# Minibinder variants against an Enterococcus glucosaminidase domain-containing protein

The target was a glucosaminidase domain-containing protein from Enterococcus.

Target sequence: MSAEYNLGSLINAGKSISEQNIKRIIQHSKKYQLKPSFLIAKMFIESHWGDPNISIVGSIDNNWSGISEPFTVPSDLEIRMRRGSARPSNEGGYYVHFDTLEDYFNAYTFLLSARNGLYKVEGKSTIEDFCKGLFRVGGTKADYAASGYQHYLSMLVPTYNAIKKQNPNKLEAIDTAQ

Starting binder: MTEYERELASLVRRAKRVLAANPDYTAVYERYRSGGYLVNEFRFYRGDEVKMKLHFAYPLRKLR

A model of the two together, with the target as the first chain:
Amino acid sequence: MSAEYNLGSLINAGKSISEQNIKRIIQHSKKYQLKPSFLIAKMFIESHWGDPNISIVGSIDNNWSGISEPFTVPSDLEIRMRRGSARPSNEGGYYVHFDTLEDYFNAYTFLLSARNGLYKVEGKSTIEDFCKGLFRVGGTKADYAASGYQHYLSMLVPTYNAIKKQNPNKLEAIDTAQ
Amino acid sequence: MTEYERELASLVRRAKRVLAANPDYTAVYERYRSGGYLVNEFRFYRGDEVKMKLHFAYPLRKLR
């Protein structure tokens, strides 16, 4: 019988993600067969879990991964979002603003889901296969990041391993929790 | 946490409260150097009109 996650926060490089937010990520990940530990590692490389010194958008817009317009979600998900902060002037456009982090986790898991149709990361059991599914080398029509698969892999795998090492037994519990 | 990091966190909390209270505002964030200072600034727009600004300036020499 799977149990609710109750092993506390995760730490990495002096930053933390709360038990409450971990539970929210678990809940939304289960809708799509996404491993929550992979998403947590991915959110770290994208914003250090919303650290304003790394990502202003992560903090003020509750947008730890820089999701940008255009971005639409099915109305049945009831995601409260609006136009967010302006992107850098040399890139143009706007980030998305989420009313709460829970709205962001709901949106982020949908973004990665097969329901959205951009990436092939559902059901992946290794961090390497998960990463590959974000890129054309894994069968997508477009790459998740302009820097490419090898560069993104070179950040994601060491980050996942660092989180695992600093938080013994927690990622396994996260991935099996209800 | 450094003094700079504390000031930035405070600015971000204030900006977040502005956006929560004003769902029609859009934020622009800029970080720039001016007169020996590193300035972190938010401007808040409704449409094309600036409605509010928040900022802090931190001496560059303290960032070494």

Every structure and binding outcome described here was predicted by computation, and none was measured.

## Mutant 1

The binder changes Leu8→Val/Ala9→Gln/Thr26→Val were predicted to improve binding, and this mutant became the working design. In the binder's first helix, Leu8 had rested against target Asn53 and Ile56, whereas Val8 met Pro52, which Gln9 also grazed. In the first strand, Val26 kept threonine's contact with target Arg83 and added Tyr94, a plausible partner for a nonpolar side chain. Binder Val12 gained contact with target Ile56 and binder Tyr29 with Val57, although a backbone hydrogen bond from binder Asn22 to target Arg82 was lost. No single change could be credited.

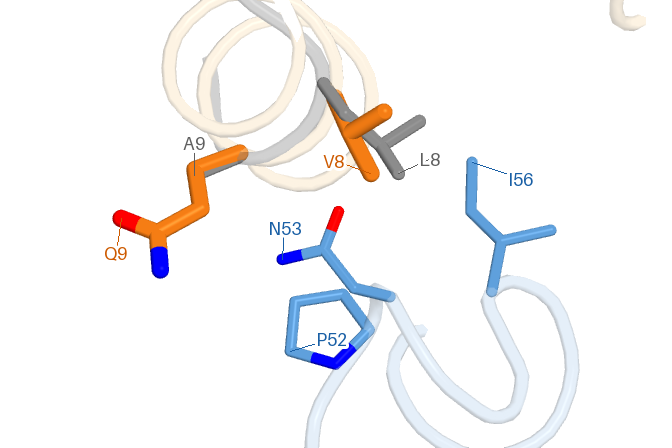
Leu8→Val/Ala9→Gln near target Pro52, Asn53 and Ile56, with old side chains gray, new ones orange and target residues blue. In every panel, a dashed line is a polar contact in that particular model; a bond that most other predictions lack is treated as absent in the text.

## Mutant 2

Lys16→Ser/Phe42→Trp ranked far lower than the working design. Helix residue Lys16 had hydrogen-bonded to the backbone of target Ser59, and Phe42, in the binder's second strand, had lain against target Ile56 and Ile60. The mutant could not be placed reliably. Serine may have been too short, or tryptophan too bulky.

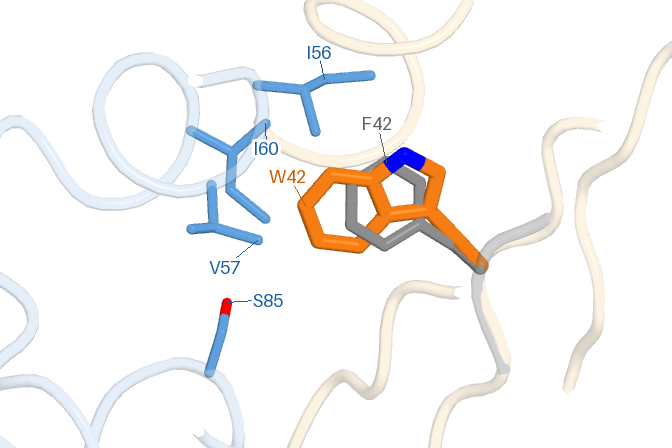
Phe42→Trp overlaid on the earlier pose, beside target Ile56, Val57 and Ile60.

## Mutant 3

On its own, Phe42→Tyr was predicted to impair binding severely. No dependable complex emerged, although only a hydroxyl had been added. That polar group was probably hard to accommodate beside target Ile56 and Ile60.

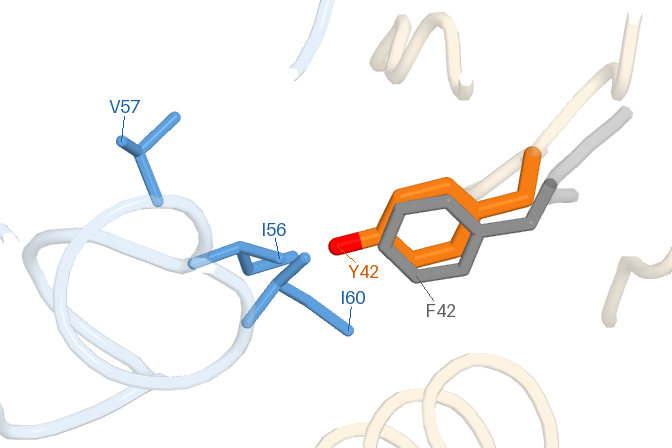
Phe42→Tyr with target Ile56, Val57 and Ile60.

## Mutant 4

With Ala15→Trp/Pro23→Gln, the binder ranked much lower, and its position became uncertain. Its helix residue Ala15 had only brushed target Ile60, as loop residue Pro23 had target Arg82. Tryptophan may have crowded the interface, or losing proline may have loosened the loop.

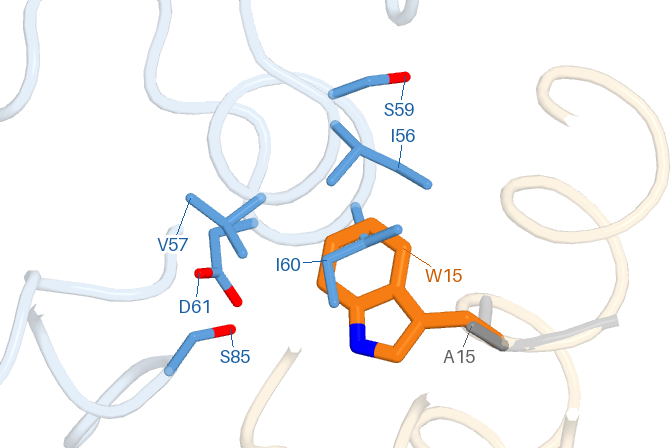
Ala15→Trp superimposed on the earlier pose, near target Ile56, Ser59 and Ile60.

## Mutant 5

A large loss in binding was predicted for Val8→Arg/Ser10→Asp/Arg64→Gln, which gave no trustworthy pose. Of the replaced residues, only Val8 had steadily touched the target, at Pro52. This made Arg8 the likeliest cause, though the changes were not separated.

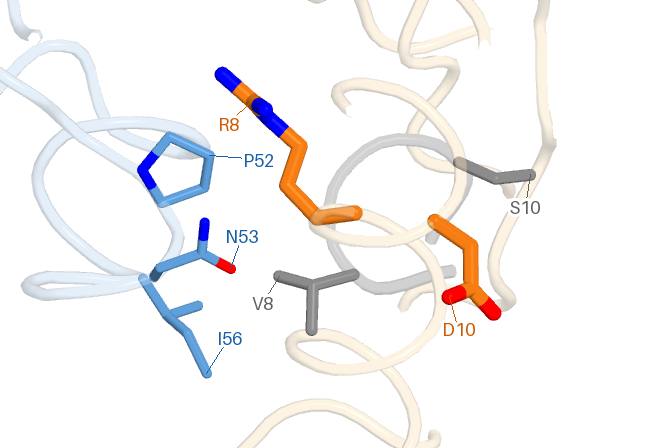
Val8→Arg/Ser10→Asp with target Pro52, Asn53 and Ile56.

## Mutant 6

Lys16→Trp/Ala27→Tyr/Tyr29→Asn ranked far lower and left the binding mode unresolved. In the working design's first strand, Ala27 had touched target Ser85 and formed a backbone hydrogen bond with Ala86, while Tyr29 had covered target Ile56 and Val57. Asparagine would offer these residues little nonpolar surface, and aromatic rings at binder positions 16 and 27 may not have fitted.

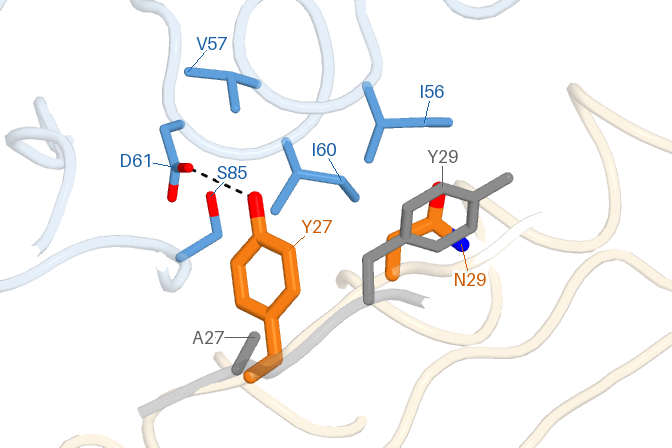
Ala27→Tyr/Tyr29→Asn near target Ile56, Val57 and Ser85.

## Mutant 7

Val12→Ala/Ala27→Lys was predicted to impair binding greatly, and no reliable pose was found. Binder Val12 had projected from the helix onto target Pro52, Ile56 and Ile60. Either trimming it or placing a long, charged lysine beside target Ser85 could have been responsible.

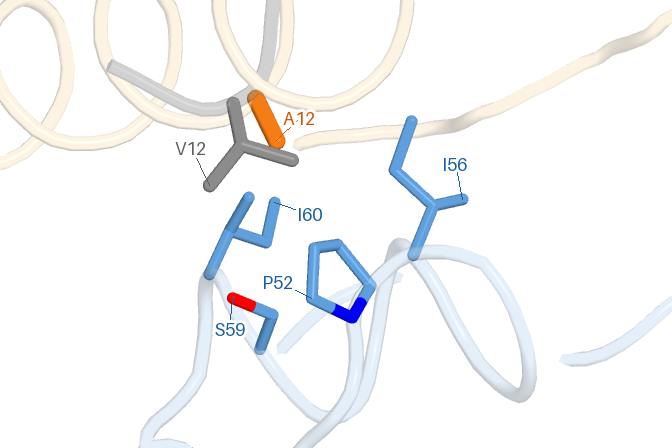
Val12→Ala overlaid on the earlier pose, facing target Pro52, Ile56 and Ile60.

## Mutant 8

The Val12→Ser/Pro23→Glu mutant ranked far below the working design and had no well-defined placement. A polar serine may have suited target Pro52, Ile56 and Ile60 poorly, while glutamate removed proline's restraint on the binder loop.

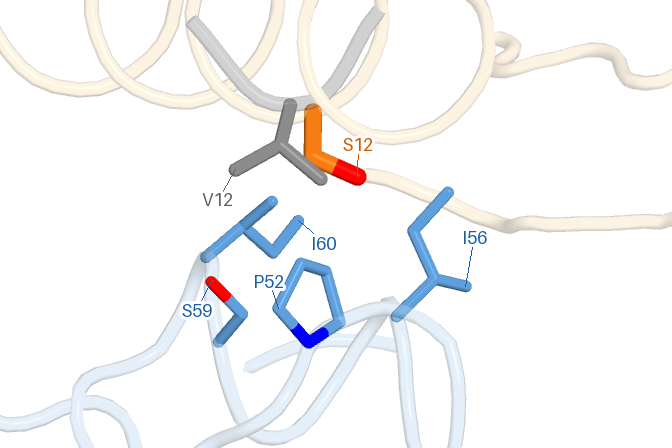
Val12→Ser mapped onto the earlier pose, with target Pro52, Ile56 and Ile60.

## Mutant 9

Tested alone, Val8→Arg was predicted to impair binding sharply. The complex was again uncertain, so this change would have sufficed to explain mutant 5. In this background, a long, charged side chain apparently could not replace compact valine against target Pro52.

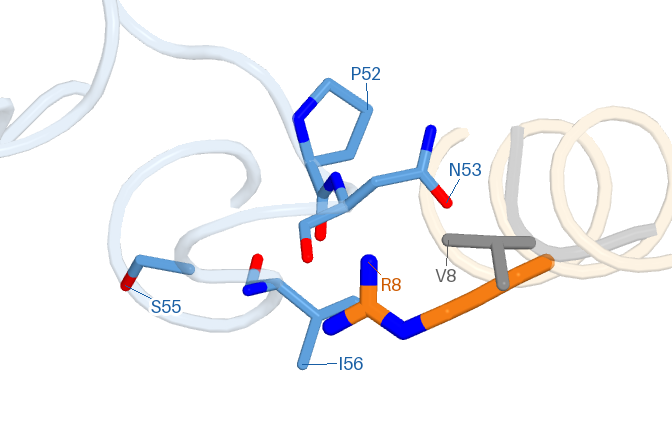
Val8→Arg superimposed on the earlier pose, near target Pro52, Asn53 and Ile56.

## Mutant 10

Leu19→Lys/Ala27→Ser ranked higher, and both changes were carried forward. Binder Leu19, in the helix, had touched target Ile60 and made a backbone hydrogen bond to Arg82. Lys19 instead lay along target His97 and hydrogen-bonded to the backbone of Arg83. Binder Ser27 preserved the backbone pairing with target Ala86 and added a hydrogen bond to Ser85, and binder Pro23 settled against target Arg82. Polar groups seemed to suit this edge of the site, though either change could have supplied the gain.

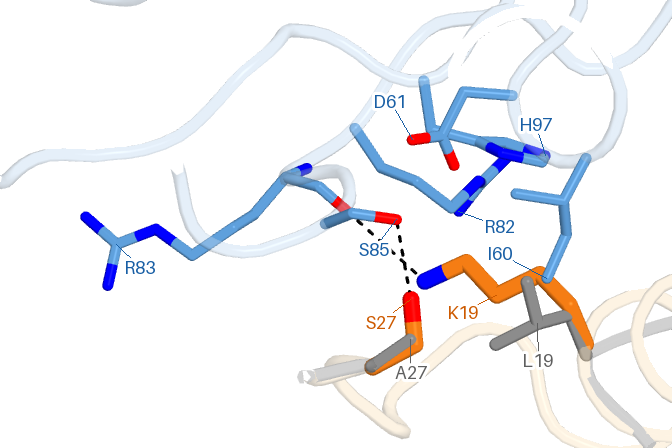
Leu19→Lys/Ala27→Ser with target Arg82, Arg83, Ser85 and His97.

## Mutant 11

Predicted binding fell steeply with Lys19→Arg/Ser27→Glu/Tyr29→Arg, and no credible pose remained. The larger side chains at positions 19 and 27 may have disrupted the hydrogen bonds to target Arg83 and Ser85. Binder Arg29 would also have put a charge where tyrosine had covered target Ile56 and Val57.

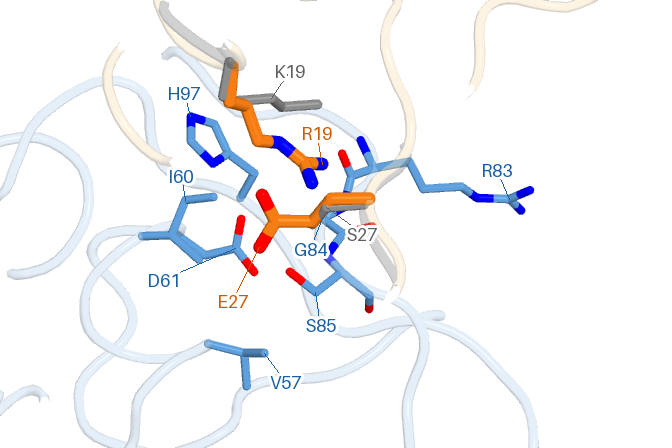
Lys19→Arg/Ser27→Glu overlaid on the earlier pose, beside target Arg83, Ser85 and His97.

## Mutant 12

Val12→Ala by itself was predicted to improve binding greatly and joined the working design. Like valine, alanine touched target Pro52 and Ile56. Elsewhere, binder Glu5 gained a backbone hydrogen bond to target Asn53, binder Lys16 hydrogen-bonded to target Asn62, and binder Leu11 replaced Val8 against target Ile56. The smaller side chain probably let the helix seat more favorably. In hindsight, Lys27 was the likelier problem in mutant 7, although the backgrounds differed.

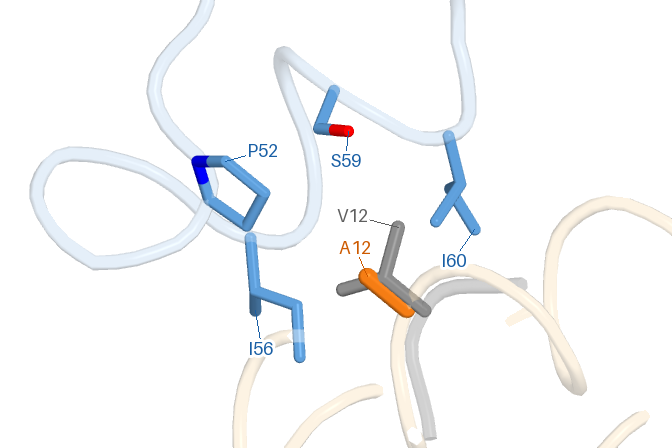
Val12→Ala facing target Pro52, Ile56, Ser59 and Ile60.

## Mutant 13

Gln9→Tyr/Ala12→Leu ranked far lower than the new working design. Tyr9 leaned on target Pro52, which glutamine had only skimmed, and Leu12 extended alanine's reach to target Ser59 and Ile60. However, binder Glu5 lost its hold on target Asn53, and binder Val8 left Pro52. The added bulk may have won local contacts at the cost of displacing the start of the helix.

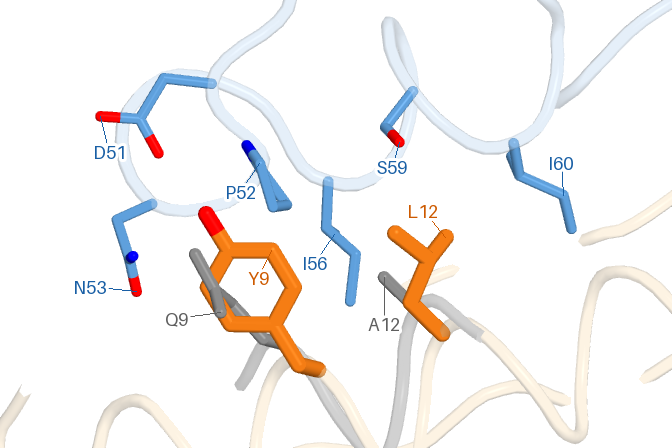
Gln9→Tyr/Ala12→Leu near target Pro52, Asn53, Ile56 and Ile60.

## Mutant 14

Gln9→Gly/Val26→Leu was predicted to impair binding. Leu26 kept valine's contact with target Arg83 but missed Tyr94, and binder Lys19 parted from target Arg82. Gly9 still grazed target Pro52. Leucine's shape or glycine's tendency to destabilize helices could have accounted for the decline.

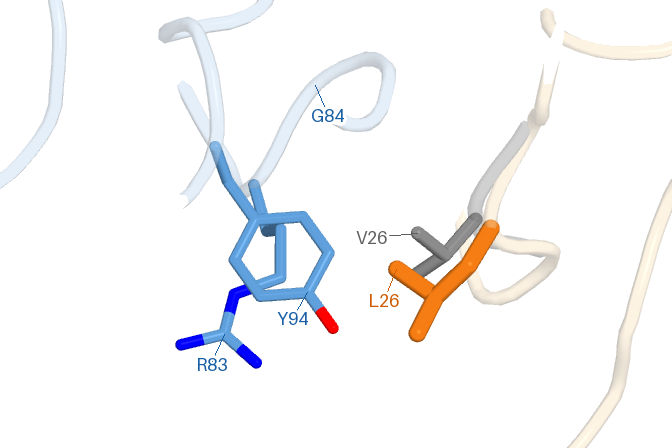
Val26→Leu with target Arg83, Gly84 and Tyr94.

## Mutant 15

The combination Val8→Arg/Ala12→Val/Ser27→Ala ranked lower. Here Arg8 found a place, hydrogen-bonding to the backbone of target Pro52 and Asn53 and touching Ile56. Yet binder residues 11 and 12 lost contact with target Ile56, Ala27 lacked serine's bond to target Ser85, and the hydrogen bonds from binder Glu5 and Lys16 disappeared. Arginine's new contacts apparently did not offset these losses.

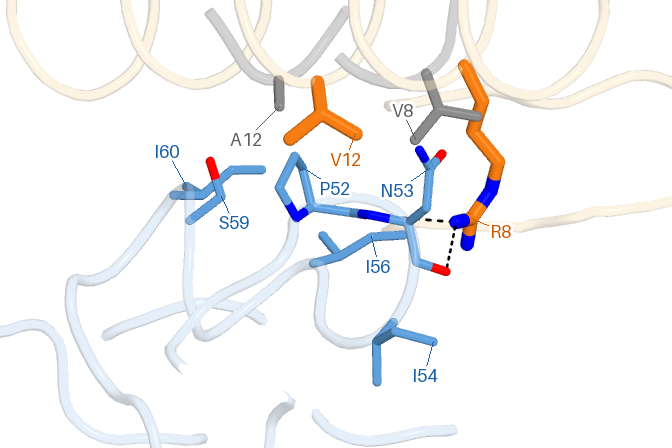
Val8→Arg/Ala12→Val beside target Pro52, Asn53 and Ile56.

## Mutant 16

Gln9→Tyr/Phe42→Tyr ranked much lower. The binder adopted a different pose in which neither tyrosine steadily met the target, whereas Phe42 had nestled against target Ile56, Val57 and Ile60. This agreed with mutant 3, although Tyr9 may have contributed.

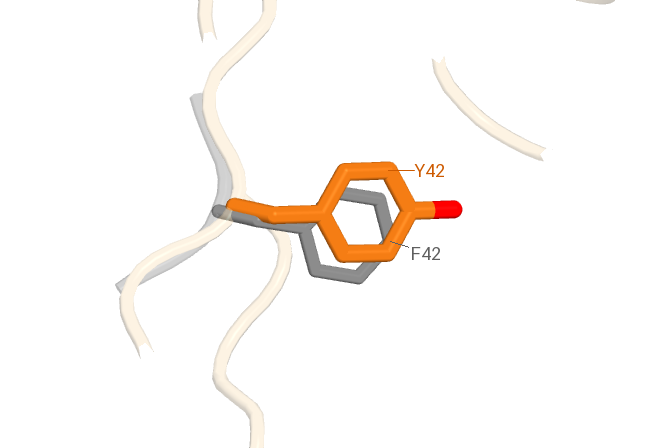
Phe42→Tyr, with the earlier binder superimposed on the new pose and no target residue near enough to draw.

## Final design

Mutant 12 was the best design overall and ranked far higher than the start, with a confidently predicted interface. It carried Leu8→Val/Ala9→Gln/Val12→Ala/Leu19→Lys/Thr26→Val/Ala27→Ser.

Final binder: MTEYEREVQSLARRAKRVKAANPDYVSVYERYRSGGYLVNEFRFYRGDEVKMKLHFAYPLRKLR

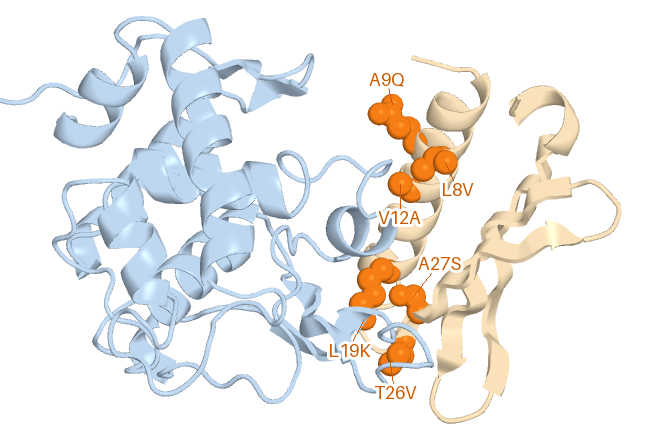
The final complex, with the target pale blue, the binder pale orange and side chains that differ from the start as orange spheres.

## What the predictions favored

The predictions favored nonpolar coverage of target Pro52, Ile56, Val57 and Ile60. The binder's helix supplied Val8, Leu11 and the small Ala12 and Ala15, while its strands supplied the aromatic Tyr29 and Phe42. Single changes gave the clearest evidence, supporting alanine over valine at position 12, phenylalanine over tyrosine at 42 and valine over arginine at 8.

Around this patch, the preferred design made hydrogen bonds from binder Glu5, Lys16 and Lys19 to target Asn53, Asn62 and Arg83, respectively. A small, polar Ser27 engaged target Ser85 and Ala86, and a compact Val26 fitted against target Arg83 and Tyr94. These preferences were less certain, because they rested on modelled contacts and combined changes.

The predictions argued against bulk at binder positions 12, 15 and 27, arginine at 8, a hydroxyl on the ring at 42 and loss of the ring at 29, although most of these were tested only alongside other changes. A well-seated helix appeared to matter more than extra contacts from any one large side chain.